Researcher: The target is a nuclear transport factor 2 family protein from Streptomyces inhibens, possibly one domain of it: MAVDIDQFVDRYIAVWNEPDPVARRRRIAEVWAADAVELTPEARYQGLEALEERVTSAHNQLVRDGGHLFRSAGDATAHHGAVSFTTHMIPAAGGAIAWTGRTFATLDEDRRIRYEYQFTVDLTKAPA

The starting design is a 63-residue minibinder: MTEEEIEEREEARIMIPDLREMIAKIEKYMEKNPDGNPEDLEHLAEILEMLRSDLADYEAILA

Predicted structure:
């Protein structure tokens, strides 16, 4: 039960870290529903084609060219058929967290994302 | 307190700050985007109701 949510987050994170465009496209279809929406404060992405462009752009800029990796914070929680979790972006060579994002996602009956809101967390806050 | 009560209170202490942050971020988005996509705003409002209900339940545990 709890293992399924952690596995879901690992699959989500793996999409952004995937260097092979063909595998990346496959992973995207396994994580998001065909008509899924991702909303961020800056943009809206609807459908698998838009999500593939969004993920590919972020991967190329931040992981491939930027030398980072995305990693789960290990804090996933379930909310009535939805999930929330924290993602860290870290330098692949090691070092301080460069970006933290928070995601709330509602899931369909196949446990794929139907609607996702993602925002940046202020890194100046001290951990509790 | 019973062991069950201790566990419920600890979960509430962990979840309340997370729920408050999520709610605040969504509220800020809607405030900054009053002319945003109507379907997004409606969906975000439904998410807010879900999160606020969860928050109220956790807050009641600690009351």
């Amino acid at each position: 039960m709890a293992v399924d949510i952690d596995q879901f987050v690992d699959r989500y994170i793996a999409v952004w870290n995937e260097p092979d465009p063909v595998a990346r496209r496959r992973r995207i279809a396994e994580v998001w529903a065909a008509d899924a929406v991702e909303l961020t404060p800056e943009a809206r992405y609807q459908g698998l084609e838009a999500l593939e462009e969004r993920v590919t752009s972020a991967h190329n800029q931040l992981v491939r060219d930027g030398g980072h990796l995305f990693r789960s914070a290990g804090d996933a929680t379930a909310h009535h058929g939805a999930v929330s979790f924290t993602t860290h972006m870290i330098p692949a060579a090691g070092g301080a967290i460069a970006w933290t994002g928070r995601t709330f996602a509602t899931l369909d009956e196949d446990r794929r994302i139907r609607y996702e809101y993602q925002f940046t967390v202020d890194l100046t806050k001290a951990p509790a | 307190m019973t062991e069950e009560e201790i566990e419920e209170r600890e979960e509430a202490r962990i979840m309340i700050p997370d729920l408050r942050e999520m709610i605040a971020k969504i509220e800020k988005y809607m405030e900054k985007n009053p002319d945003g996509n109507p379907e997004d705003l409606e969906h975000l409002a439904e998410i807010l109701e879900m999160l606020r209900s969860d928050l109220a339940d956790y807050e009641a545990i600690l009351a």

How does it sit?

Modeller: Two helices lie across the target's strands. On the first, M22, K25, I26 and Y29 cover a patch including target F104, Y117 and F119, while D18 pairs with target R102. On the second, D40 pairs with target R44, H43, L44, I47 and L51 meet aromatic side chains, and D54 hydrogen-bonds to target H79 and H80. All structures and outcomes here are computed, not measured. Each variant is compared with the reference, the best design so far.

Researcher: What happens with H to I at position 43 and M to D at position 50?

Modeller: The variant ranks far lower. Binder H43 rests against target Y115, and M50 grazes target H79, H80 and F104. The variant has no reliable placement, so its contacts are unknown, and neither swap can be blamed alone.

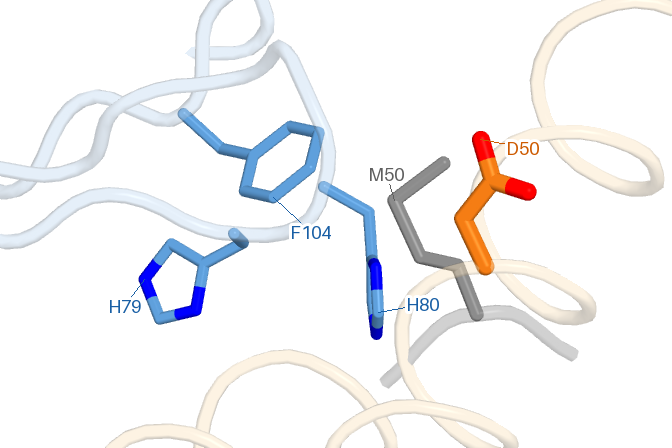
M to D at position 50 near target H79, H80 and F104, with the old side chain gray, the new one orange and target residues blue. These views use one predicted model apiece and draw its polar contacts as dashes; the text follows the consensus of the predictions, so the two can differ.

Researcher: And L to M at position 44?

Modeller: The modelled interface deteriorates. Leucine touches target L39 and Y117, whereas methionine keeps only Y117. Binder Y29 and D40 also lose contacts, so the longer side chain may disturb its neighbours.

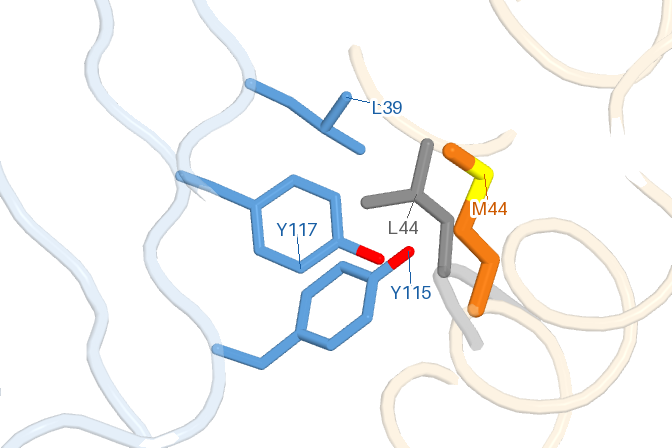
L to M at position 44, with target L39, Y115 and Y117.

Researcher: What about E to L at position 21 with I to N at position 47?

Modeller: The pair is predicted to stabilize the complex and becomes the reference. Glutamate hardly reaches target F119 and V121, while leucine settles against both, a natural match for nonpolar side chains. Asparagine keeps isoleucine's contact with target F104 but loses Y115. The credit cannot be divided between them.

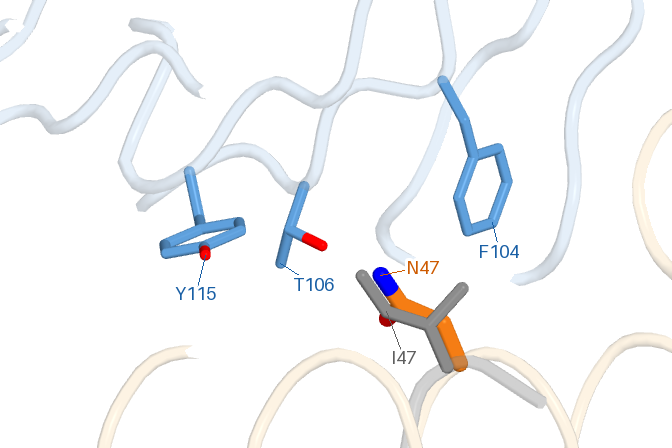
I to N at position 47, with target F104, T106 and Y115.

Researcher: D to R at position 18?

Modeller: This ranks higher and is carried forward. Aspartate forms a salt bridge with target R102, whereas arginine lies against target D75 and pairs with it instead. That new pairing apparently outweighs having a positive charge near R102.

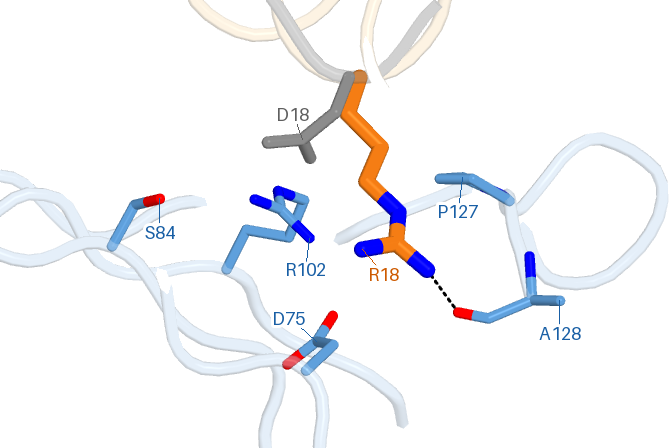
D to R at position 18, with target D75, S84 and R102.

Researcher: M to L at position 15, together with I to Y at position 26?

Modeller: The modelled interface deteriorates sharply. In the reference, M15 touches target T77 and I26 touches target Y117. The variant finds no dependable pose, leaving it unclear which swap is responsible.

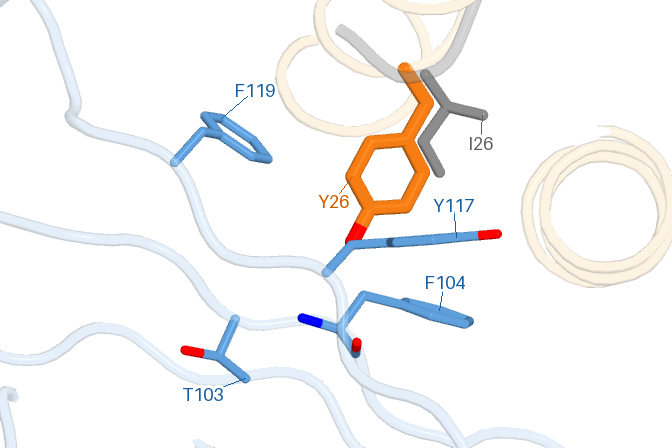
I to Y at position 26, with target F104, Y117 and F119.

Researcher: How does D to N at position 54 fare?

Modeller: It ranks lower. Aspartate hydrogen-bonds to target H79 and H80, but asparagine holds only H79. Their shapes are similar, which suggests that the histidines prefer a charged carboxylate to a neutral amide.

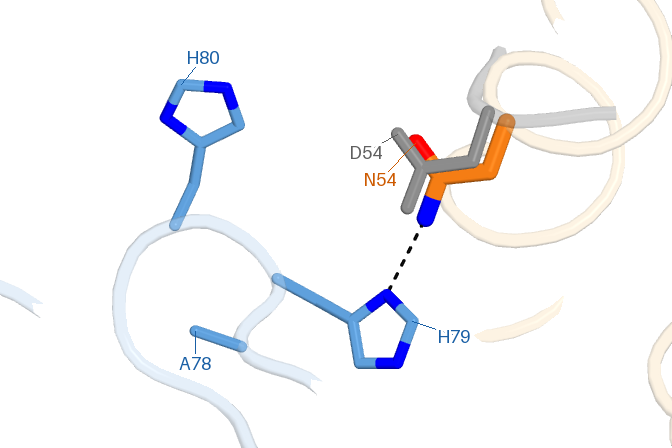
D to N at position 54, with target H79 and H80.

Researcher: K to L at position 25?

Modeller: The modelled interface improves, giving a new reference. Leucine keeps lysine's contact with target F119 and adds target R102, where removing a positive charge plausibly helps. Elsewhere, binder R18 gains a hydrogen bond to target T77, and both H43 and the D40 backbone bond to target Y117. Binder L21 and I26 lose contacts, so the benefit may involve a broader resettling.

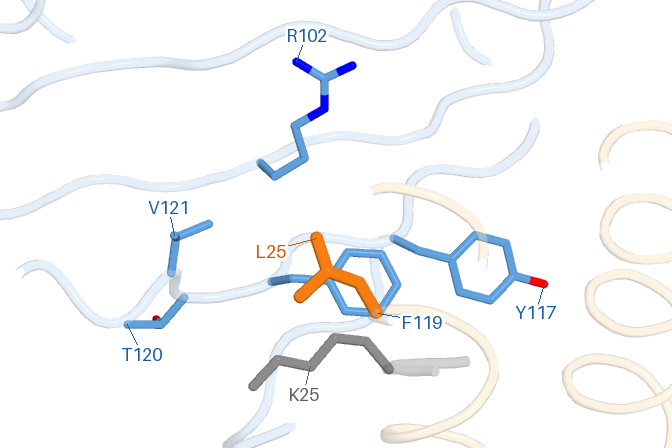
K to L at position 25, with target R102, F119 and V121.

Researcher: R to I at position 18 with H to I at position 43?

Modeller: Together they are predicted to destabilize the complex greatly. Arginine reaches target D75 and T77, while isoleucine only brushes R102. Histidine hydrogen-bonds to target T106 and Y117, while its replacement merely leans on Y115. Both swaps remove polar contacts that a hydrocarbon side chain cannot make, so either could account for the drop.

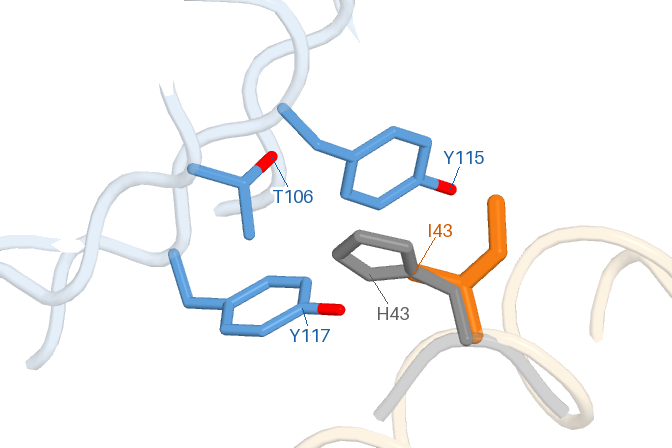
H to I at position 43, with target T106, Y115 and Y117.

Researcher: D to G at position 54?

Modeller: The variant ranks lower. In this reference, aspartate lies against target H80 and hydrogen-bonds to it, whereas glycine scarcely meets H79. Contacts along the binder's first helix also rearrange. Losing the bond probably matters, and glycine tends to loosen helices.

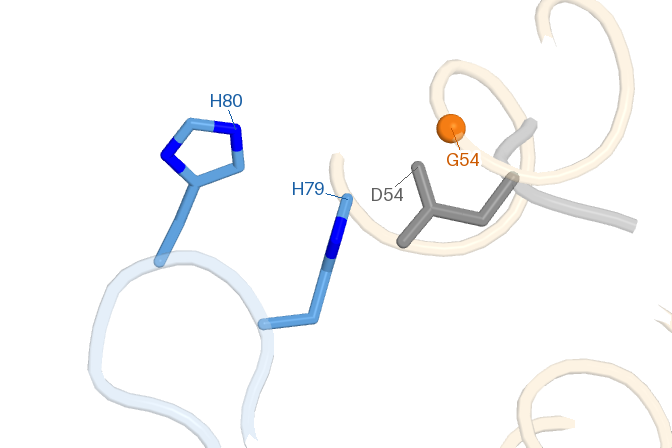
D to G at position 54, with target H79 and H80.

Researcher: D to Y at position 40?

Modeller: That is predicted to destabilize the complex severely. Aspartate touches target L39, forms a salt bridge with R44 and hydrogen-bonds to Y115, while its backbone bonds to Y117. The variant cannot be placed with confidence, but a bulky, neutral ring presumably fits this polar network poorly.

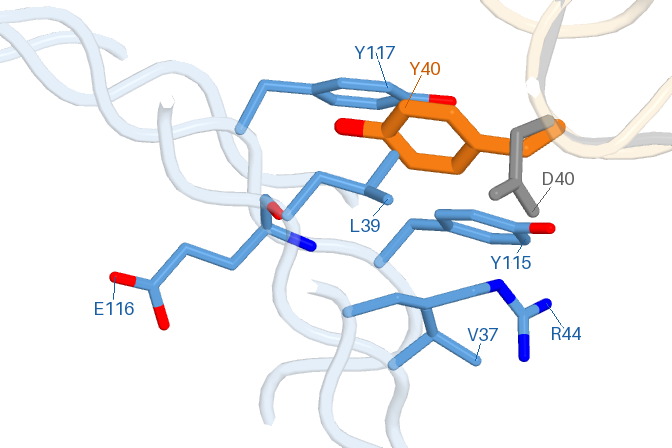
D to Y at position 40, with the variant laid onto the earlier design's pose near target L39, R44, Y115 and Y117.

Researcher: D to L at position 54?

Modeller: The modelled interface deteriorates markedly. Leucine contacts target H79 and H80 but cannot make aspartate's hydrogen bond, and binder D40 loses its backbone bond to target Y117. Nonpolar contact seems a poor substitute for a carboxylate here.

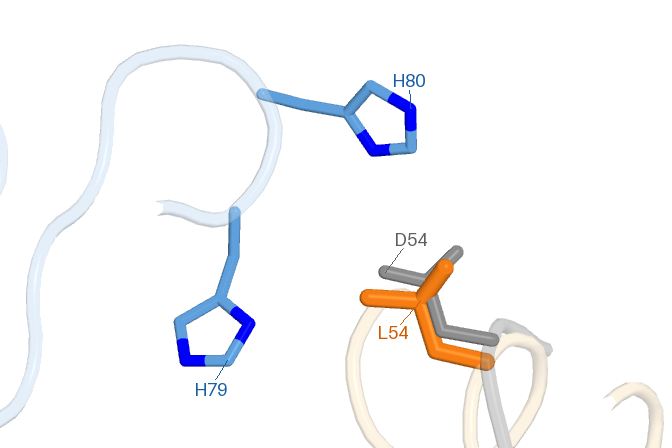
D to L at position 54, with target H79 and H80.

Researcher: D to P at position 40?

Modeller: It ranks much lower. Proline still touches target L39 and Y115 and keeps the backbone bond to Y117, but the salt bridge with R44 and hydrogen bond to Y115 disappear. Binder E39 picks up a bond to Y115, while H43 loses one to Y117. Filling the space appears insufficient without the acidic group.

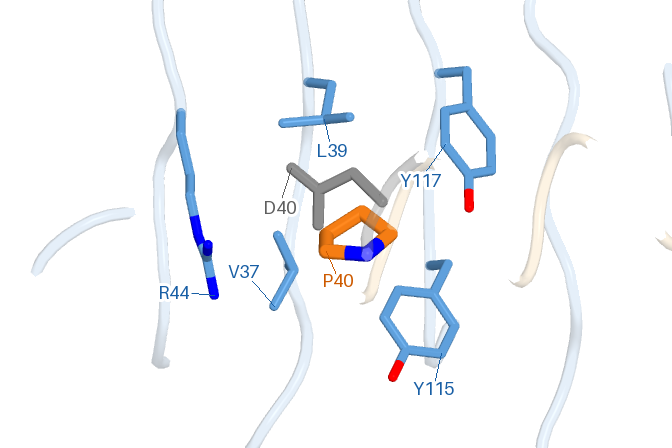
D to P at position 40, with target L39, R44, Y115 and Y117.

Researcher: M to R at position 50?

Modeller: The swap is predicted to destabilize the complex. Methionine now lies against target H79 and H80, whereas arginine only skims H80. A neutral, flexible side chain may cover those rings better than a charged one that favors water.

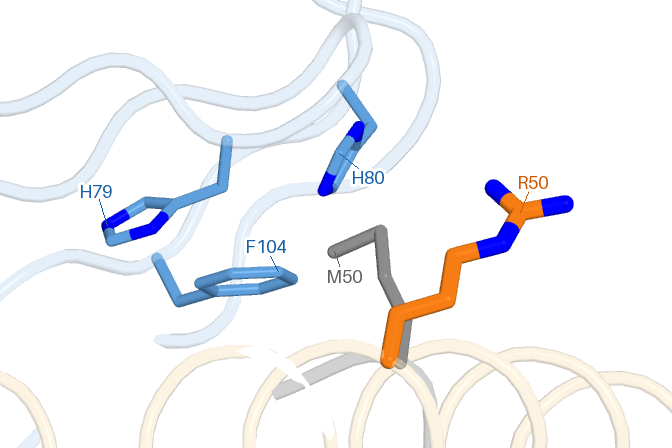
M to R at position 50, with target H79, H80 and F104.

Researcher: L to Y at position 44?

Modeller: The variant falls far lower in the ranking. Tyrosine keeps leucine's contact with target Y117, adds a backbone bond to it and reaches target L39. However, binder H43 loses target T106, and D40 loses its backbone bond to Y117. As with methionine, a longer side chain seems to unsettle its neighbours.

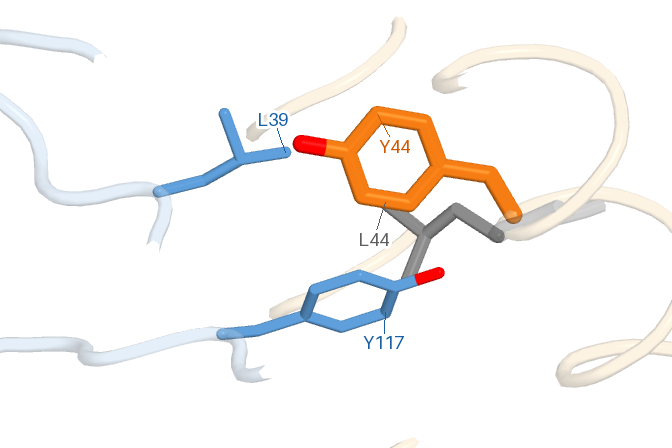
L to Y at position 44, with target L39 and Y117.

Researcher: H to Y at position 43 with N to Q at position 47?

Modeller: The modelled interface deteriorates greatly. Tyrosine keeps histidine's bond to target T106 and reaches R114 but loses Y117, while position 47 moves from target F104 to T106. The whole binder shifts, and its R18 leaves target D75. The larger side chains may push it out of register, though their effects cannot be separated.

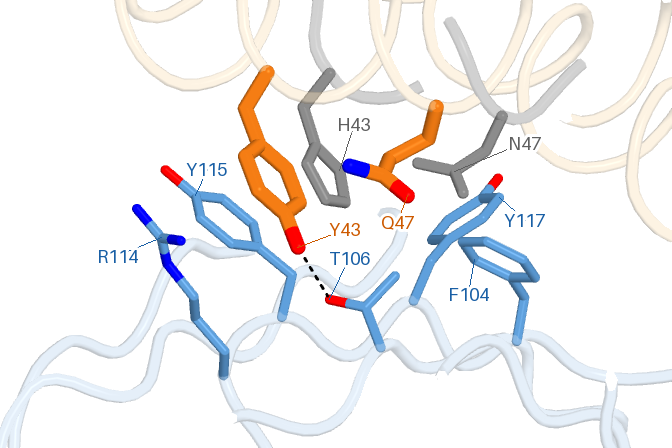
H to Y at position 43 and N to Q at position 47, with target F104, T106, R114, Y115 and Y117.

Researcher: I to F at position 26?

Modeller: This is predicted to stabilize the complex, and it becomes the reference. Isoleucine by now only grazes target F119, whereas phenylalanine nestles among F104, Y117 and F119, probably filling spare room between those rings. Binder M22 gives up target F119, and L44 gains a backbone bond to Y117. The earlier tyrosine here came with another swap on a different reference, so the difference cannot be pinned on its hydroxyl.

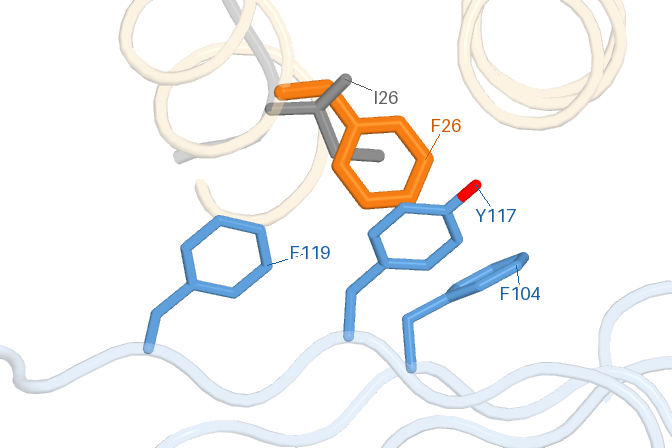
I to F at position 26, with target F104, Y117 and F119.

Researcher: D to W at position 40?

Modeller: It ranks far lower. Tryptophan spreads over target V37, L39, R44 and Y115, but aspartate's salt bridge and hydrogen bonds are gone, as is binder H43's bond to target T106. With tyrosine and proline, this points to a preference for a small, acidic side chain.

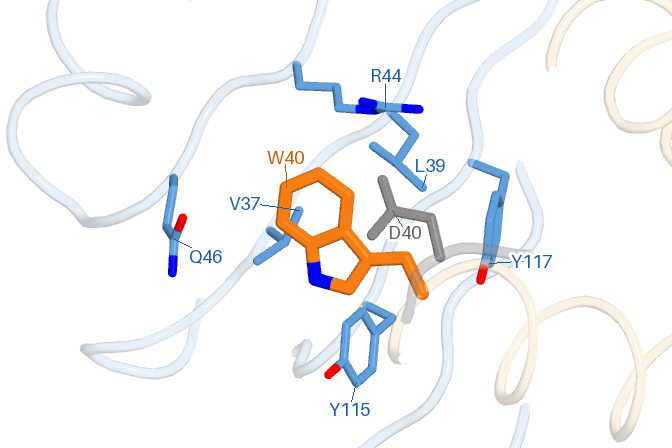
D to W at position 40, with target V37, L39, R44 and Y115.

Researcher: E to Q at position 39?

Modeller: The ranking is essentially unchanged, so the reference stays. Both side chains sit at the fringe of target R44 and Y115, where this charge seems to contribute little.

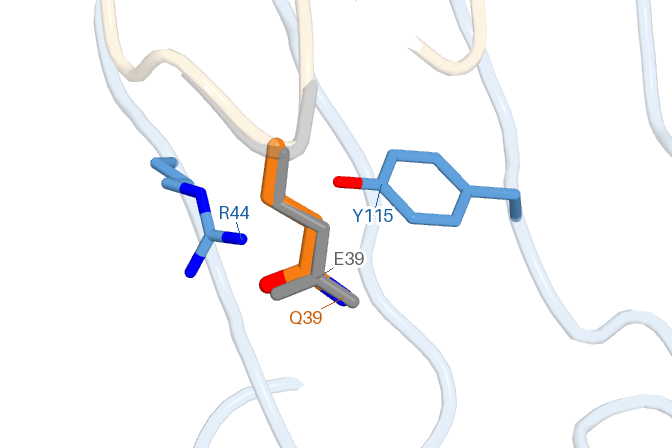
E to Q at position 39, with target R44 and Y115.

Researcher: L to A at position 44?

Modeller: The modelled interface holds about level, and leucine is retained. Alanine preserves both the contact and the backbone bond with target Y117. Binder H43 loses its bond to that tyrosine, while M22 and Y29 gain contacts. Position 44 appears to tolerate shrinking better than growing.

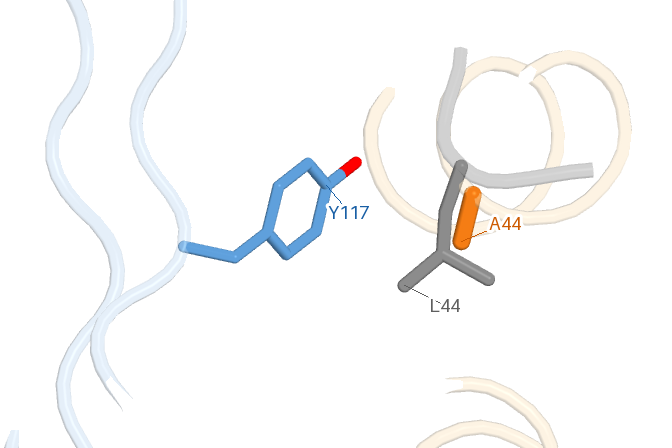
L to A at position 44, with target Y117.

Researcher: Which design comes out best overall?

Modeller: The one carrying D to R at position 18, E to L at position 21, K to L at position 25, I to F at position 26 and I to N at position 47. It ranks far higher than the start, with a confidently predicted interface.

Its sequence is: MTEEEIEEREEARIMIPRLRLMIALFEKYMEKNPDGNPEDLEHLAENLEMLRSDLADYEAILA

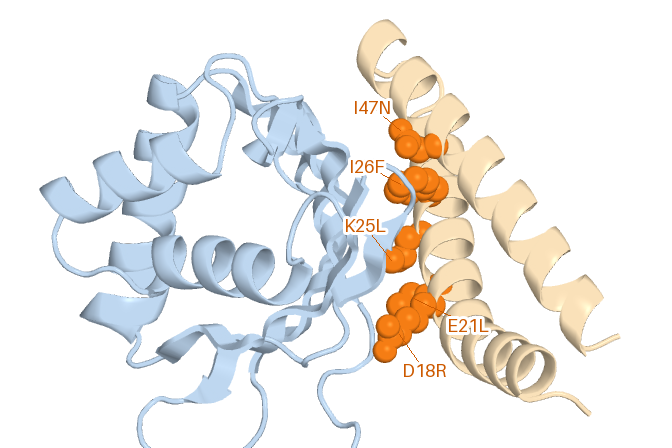
The whole final complex, with the target pale blue, the binder pale orange and side chains that differ from the start as orange spheres.

Researcher: What does this target want from a binder?

Modeller: The predictions favor a nonpolar centre with polar anchors around it. On the first helix, that means phenylalanine at 26 among target F104, Y117 and F119, leucine at 25 against R102, F119 and V121, and arginine at 18 reaching D75 and T77. Leucine at 21 and asparagine at 47 are supported only as a pair.

On the second helix, they favor aspartate at 40 for target R44 and Y115, aspartate at 54 for H80, and methionine at 50 against H79 and H80. Histidine at 43 suits target T106 and Y117, although it is never swapped alone. The predictions argue against going beyond leucine's length at 44, putting arginine at 50, or trading either anchoring aspartate for a neutral side chain, even one that touches more of the target.